Nanobody edits against a nuclear transport factor 2 family protein

The starting design is a nanobody set against a nuclear transport factor 2 family protein from Bacillaceae, possibly just one domain of it. Its CDR3 loop makes most of the contact, lying across the target's strands and reaching neighboring helices and loops, while CDR1, CDR2 and the framework touch the edges.

Target sequence: MKVSNVSNLVRQYFTAYETKNKKTLDVLLSENFQFNSPVDDHINKKAYLQRCWPSSKHIQAYDIQNLLADGNEAVIRYECWLKSGTSYRNMEYFKIVGDKIEEIDVYFGYDLRKEFFSSAEGGNDG

Starting nanobody: EVQLQASGGGLVQAGGSLRLSCAASRSDISIYTMGWYRQAPGKQRELVASIFPSGDTNYPDSVKGRFAISRDNAENTVYLQMNSLKPEDTAVYYCNTLTSIGLQFWGQGTQVTVSS

Co-folded model of the target and the binder:
Amino acid sequence: MKVSNVSNLVRQYFTAYETKNKKTLDVLLSENFQFNSPVDDHINKKAYLQRCWPSSKHIQAYDIQNLLADGNEAVIRYECWLKSGTSYRNMEYFKIVGDKIEEIDVYFGYDLRKEFFSSAEGGNDG
Amino acid sequence: EVQLQASGGGLVQAGGSLRLSCAASRSDISIYTMGWYRQAPGKQRELVASIFPSGDTNYPDSVKGRFAISRDNAENTVYLQMNSLKPEDTAVYYCNTLTSIGLQFWGQGTQVTVSS
Repeated sequence: MKVSNVSNLVRQYFTAYETKNKKTLDVLLSENFQFNSPVDDHINKKAYLQRCWPSSKHIQAYDIQNLLADGNEAVIRYECWLKSGTSYRNMEYFKIVGDKIEEIDVYFGYDLRKEFFSSAEGGNDG
Repeated sequence: EVQLQASGGGLVQAGGSLRLSCAASRSDISIYTMGWYRQAPGKQRELVASIFPSGDTNYPDSVKGRFAISRDNAENTVYLQMNSLKPEDTAVYYCNTLTSIGLQFWGQGTQVTVSS
């Protein structure tokens, strides 16, 4: 699998979230898909679509800072901007099998002190 | 979106109990991880309880066995039962929603004060 194809699949995944296109997301994910995050580990495609996809309604845009691909794997570093005007940062690992996303591992990178104090103090949420 | 309203704080003597409530609106919380955090003056905010969509719970050692988180999906509400309270439990308590992809929504805090 070429590196450019892997990068394109990863970008399409985030575009599906930005455009709220669940059908495109469903096509991108393999039937053997596994999702892992600090709060939801080893969930399958059905559970992922039920539990993770609804969050898309809060998302305004992704600011992709790095997308690095090697073979059938990729890692992405991004800032996600919410419709509320706040943001968070994540890193995610992607594994591609065929032309489908087989696995995503999410690593949270938000700064609790920054978000907490800006909400409590009436400051900037970004 | 998700709006969270925490309540149930107050003044209690050491050894006593309190039950905190966190009512959610504008989203069904049954699909989210819900958590209770606390922050004492001059300290960092710390997790004291979490409950996952599966129903599994997690507690730090400092409150394990004394605090219990529960969820009522029909009422769209999360609770924190706090027993055997100690002066060191004095803090502002916050609830939040944490989605599997990393979005967080926070409620306003409720003050818990445990007198010796």

Residues are numbered sequentially along each chain, not by an antibody scheme. All structures and effects here are computed, and none has been confirmed by experiment. Each round edits the parent, meaning the best design so far, and every edited residue belongs to the nanobody.

What does P53I do in CDR2, where Pro53 only grazes the target's helical Arg51? The predicted effect is positive, and the edit is carried forward. Ile53 packs against Arg51, probably because its longer hydrocarbon side chain reaches the nonpolar stem of the arginine.

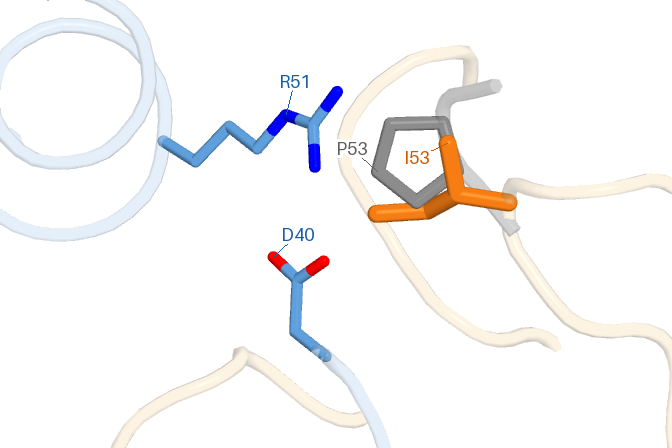
P53I near the target's Asp40 and Arg51, with the old side chain gray, the new one orange and target residues blue. Each close-up shows one of several predicted models, with close polar atoms joined by dashes; a bond that most other predictions lack is treated as absent in the text.

How does G102V fare in CDR3, where Gly102 hydrogen bonds through its backbone to the target's Tyr110? It is a much poorer predicted binder, with no reliable placement on the target. Glycine takes little room and allows unusual backbone angles, and the loop may need either property.

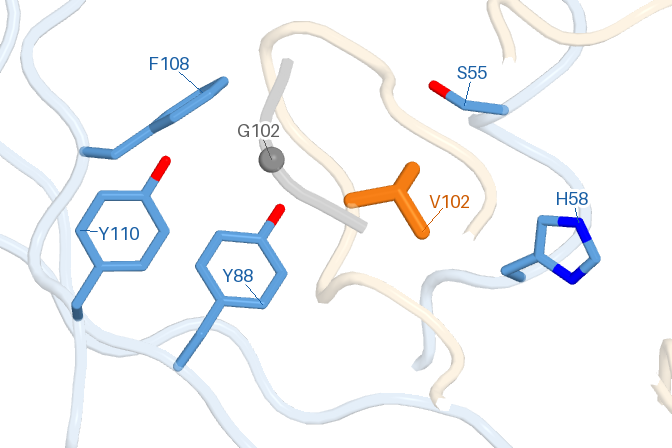
G102V with the target's Tyr88, Phe108 and Tyr110.

What follows from I101V, given that Ile101 in CDR3 packs against the target's Phe35, Cys52 and Ser55 and forms a backbone hydrogen bond to Asn90? The predicted effect is negative. Val101 keeps these contacts except Ser55, and the nanobody's Arg45 loses a salt bridge to the target's Glu115. The shorter side chain probably underfills a largely nonpolar pocket.

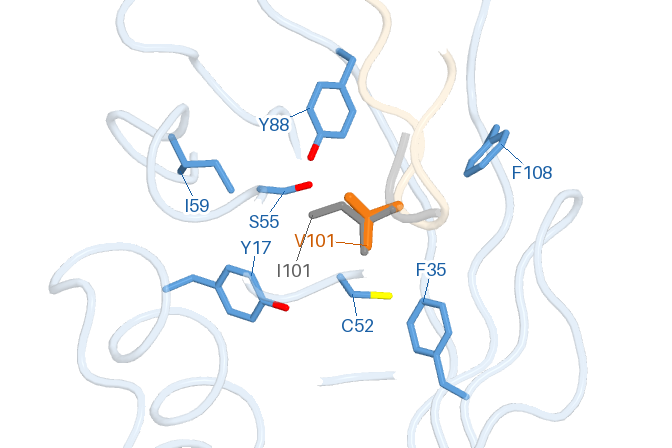
I101V with the target's Phe35, Cys52 and Ser55.

What about T99P, at a CDR3 threonine that only brushes the target's Val39, Ser55 and Phe108? The predicted effect is strongly negative, and the docking becomes uncertain. Proline restricts the backbone and removes its amide hydrogen, which could distort the loop even where the side chain touches little.

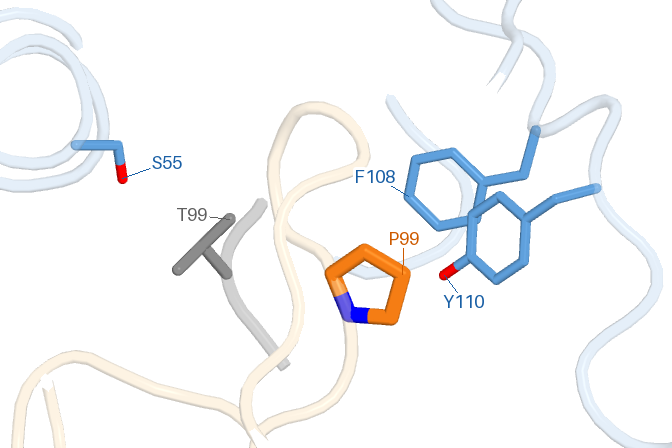
T99P with the target's Ser55, Phe108 and Tyr110.

How does F105P compare, replacing a ring at the end of CDR3 that rests on the target's His58? This variant is a far poorer predicted binder and finds no dependable position. Proline may both give up that packing and disturb the loop's return to the framework.

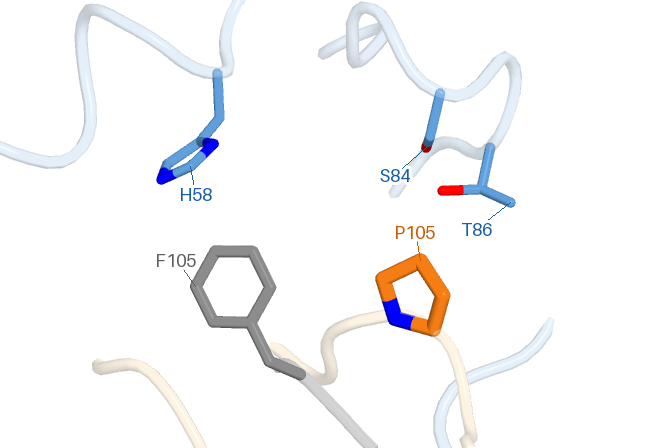
F105P overlaid on the parent's pose, with the target's His58, Ser84 and Thr86.

What happens with L98A/G102S, when Leu98 in CDR3 packs on the target's Val39 and Phe108 and Gly102 bonds to Tyr110? The predicted effect is sharply negative, leaving no trustworthy complex. Alanine offers less nonpolar surface and serine may crowd the glycine's position, but their contributions cannot be separated.

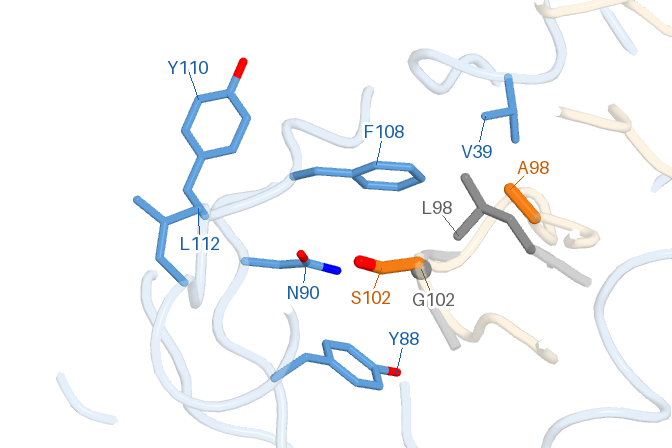
L98A/G102S with the target's Val39, Phe108 and Tyr110.

What does S100H do in CDR3, where Ser100 hydrogen bonds to the target's Asp40, packs against it, and bonds through its backbone to Ser37? A much poorer predicted binder results, without a settled binding mode. A small hydroxyl suits the aspartate's carboxylate, and the histidine ring is probably too bulky to take its place.

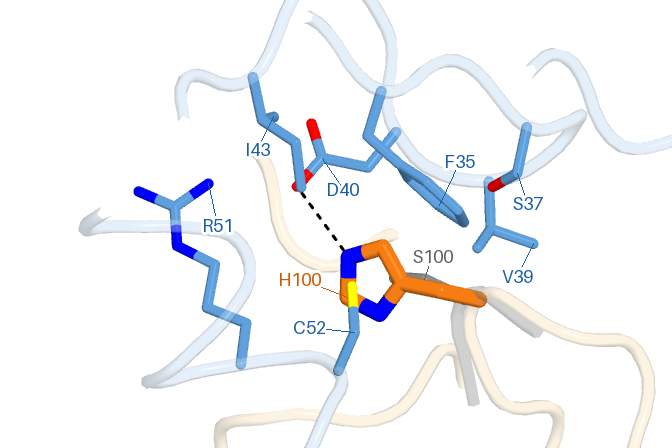
S100H with the target's Ser37, Val39 and Asp40.

How does L98W change things, putting tryptophan where leucine meets the target's Val39 and Phe108? The predicted effect is negative. Trp98 touches the same residues, but the nanobody shifts on the target, suggesting that the large ring fits only by displacing the interface.

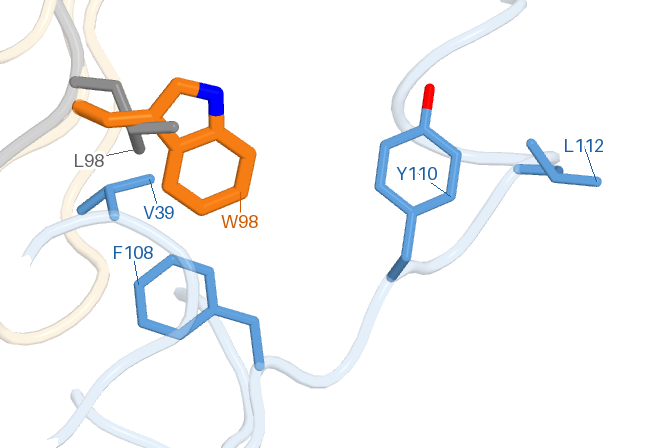
L98W with the target's Val39, Phe108 and Leu112.

What comes of G102V/Q104M, which changes the CDR3 glycine bonded to the target's Tyr110 and the glutamine packed against it? The pair gives a far poorer predicted binder with no reliable docking. G102V did the same alone, so methionine offers no rescue and its own effect remains unknown.

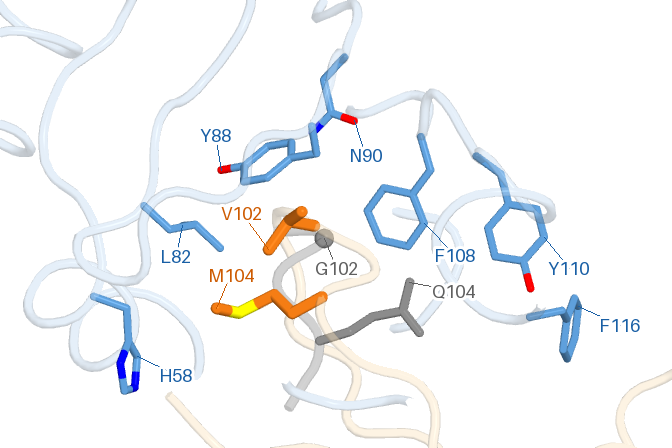
G102V/Q104M with the target's Tyr88, Phe108 and Tyr110.

What does T99S do, removing a methyl group that leaves the target's Val39, Ser55 and Phe108 beside a smaller residue than the lightly touching threonine? The predicted effect is positive, and this design becomes the parent. Ser99 makes the same faint contacts, while the nanobody's Phe105 gains packing on the target's Leu82 and its Arg45 loses the salt bridge to Glu115. The contacts do not clearly explain the gain, though an unbranched side chain may let the loop settle.

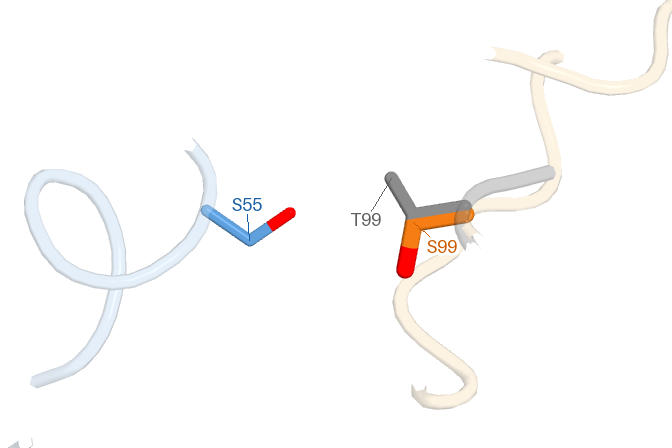
T99S beside the target's Ser55.

How does I101L/F105L fare, with Ile101 against the target's Phe35, Cys52 and Ser55 and Phe105 against His58 and Leu82? It is a better predicted binder, and both edits are kept. Leu101 trades Ser55 for the target's Tyr17 and retains the backbone bond to Asn90, while Leu105 holds only His58. The nanobody's Tyr37 now hydrogen bonds to the backbone of the target's Leu112, its Leu98 packs on that residue, and its Leu47 meets Arg113. Leucine's shape may suit the aromatic pocket, but neither edit is tested alone.

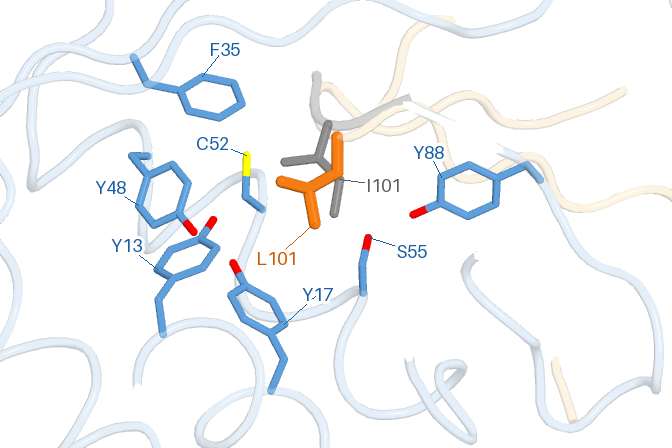
I101L with the target's Tyr17, Phe35 and Cys52.

What follows from D56R, a charge reversal at a CDR2 residue with no lasting target contact? The predicted effect is strongly negative. Arg56 finds no steady partner either, yet the nanobody shifts, losing the contacts of its Tyr37, Leu47 and Gln104 with the target's Leu112, Arg113 and Tyr110. The cause appears indirect, and the contacts do not reveal it.

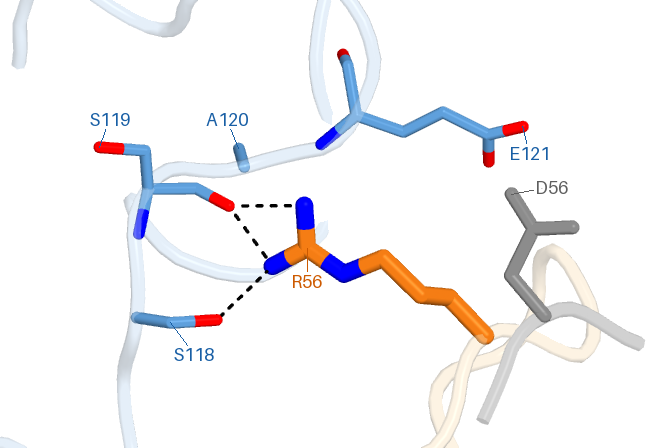
D56R with the target's Ser118 through Glu121.

What about S27A, at a CDR1 serine that has no consistent partner on the target? The predicted effect is essentially neutral, and the parent stays. Ala27 also makes no steady contact, so the hydroxyl probably contributes little.

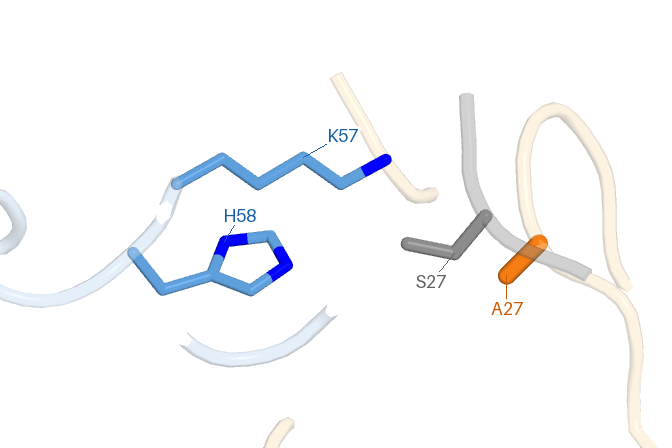
S27A with the target's Lys57 and His58.

What does L101K do where leucine packs on the target's Tyr17, Phe35 and Cys52 and bonds through its backbone to Asn90? It makes a much poorer predicted binder. Lys101 loses Cys52 but adds a hydrogen bond to the target's Tyr13 and a salt bridge to Glu92, while the nanobody's Ser99 loses a hydrogen bond that it makes to the target's Ser55 in the parent. The new polar contacts probably fail to repay the cost of burying a charge among aromatic rings.

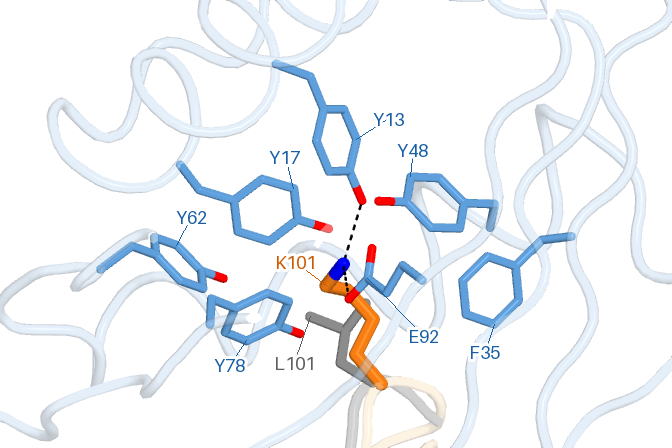
L101K with the target's Tyr13, Tyr17, Phe35 and Glu92.

How does S99L/S100V compare, when Ser99 hydrogen bonds to the target's Ser55 and Ser100 to Asp40 and Ser37? The predicted effect is heavily negative, and no convincing complex forms. Both edits swap a hydroxyl for nonpolar bulk, so lost bonds or crowding at either position could be responsible.

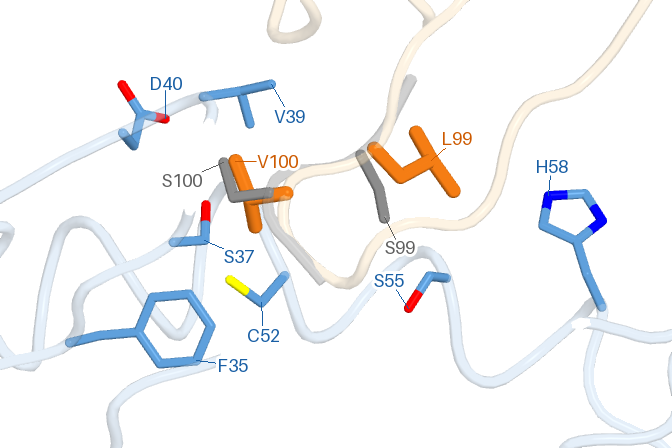
S99L/S100V with the target's Ser37, Asp40 and Ser55.

What happens with F52Y/L105F, given that Phe52 in CDR2 rests on the target's Val39 and Leu105 on His58? Predicted binding is about unchanged, so the parent is retained. Tyr52 keeps Val39 and Phe105 adds Leu82, while smaller gains and losses elsewhere may cancel. This hints that I101L drove the earlier paired gain, although F52Y clouds the comparison.

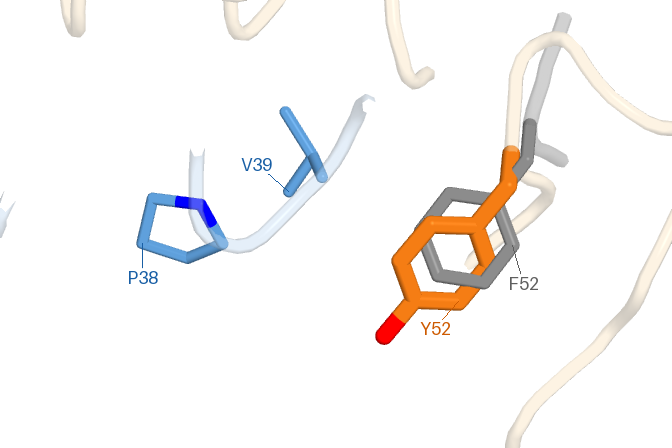
F52Y with the target's Pro38 and Val39.

What does S27A/D56R do, combining edits at CDR1 and CDR2 positions that lack steady target contacts? It is a poorer predicted binder. Neither new residue finds a lasting partner, and the nanobody's Phe52 and Leu103 lose the target's Val39 and Ile59, respectively. The single edits point to D56R as the likely cause, though the milder loss here is unexplained.

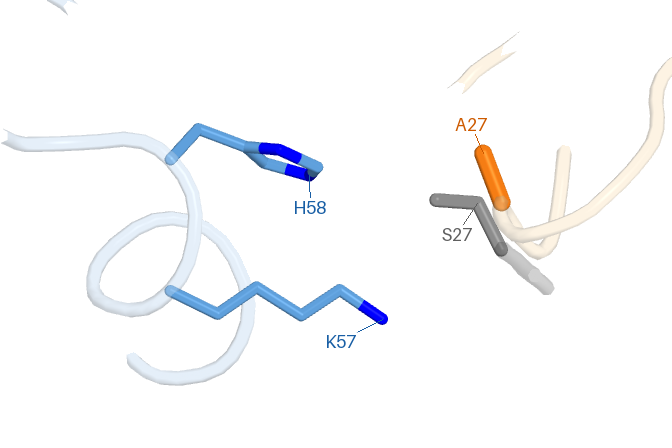
S27A from the paired edit, with the target's Lys57 and His58.

The best design overall carries P53I/T99S/I101L/F105L. It is a far better predicted binder than the start, with a confidently modelled interface.

Final nanobody: EVQLQASGGGLVQAGGSLRLSCAASRSDISIYTMGWYRQAPGKQRELVASIFISGDTNYPDSVKGRFAISRDNAENTVYLQMNSLKPEDTAVYYCNTLSSLGLQLWGQGTQVTVSS

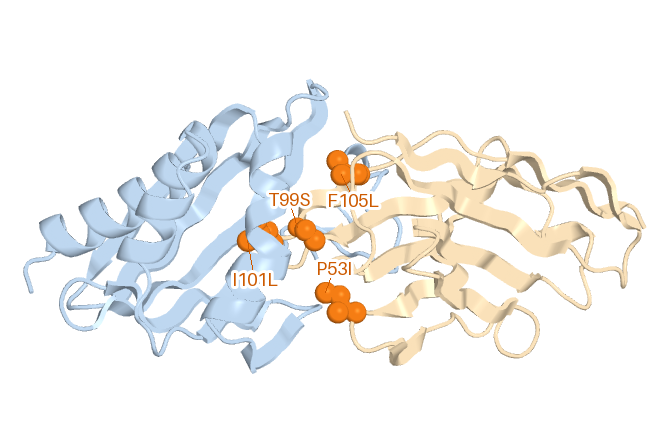
The final complex, with the target pale blue, the nanobody pale orange and side chains that differ from the start as orange spheres.

Against this target, the predictions favor a closely fitted CDR3. Position 101 wants a nonpolar side chain such as leucine among the target's Tyr17, Phe35 and Cys52, and position 98 suits leucine against Val39, Phe108 and Leu112. Small serines at 99 and 100 bond to the target's Ser55 and Asp40, and Gly102 holds the backbone against Tyr110. Leu103, never varied, covers the target's Ile59, Leu82 and Tyr88, while leucine or phenylalanine at 105 meets His58. In CDR2, isoleucine at 53 is favored against the target's Arg51.

The predictions disfavor proline at 99 or 105, added bulk at 98, 100 or 102, valine or lysine at 101, and arginine at 56, even though that position makes no steady contact.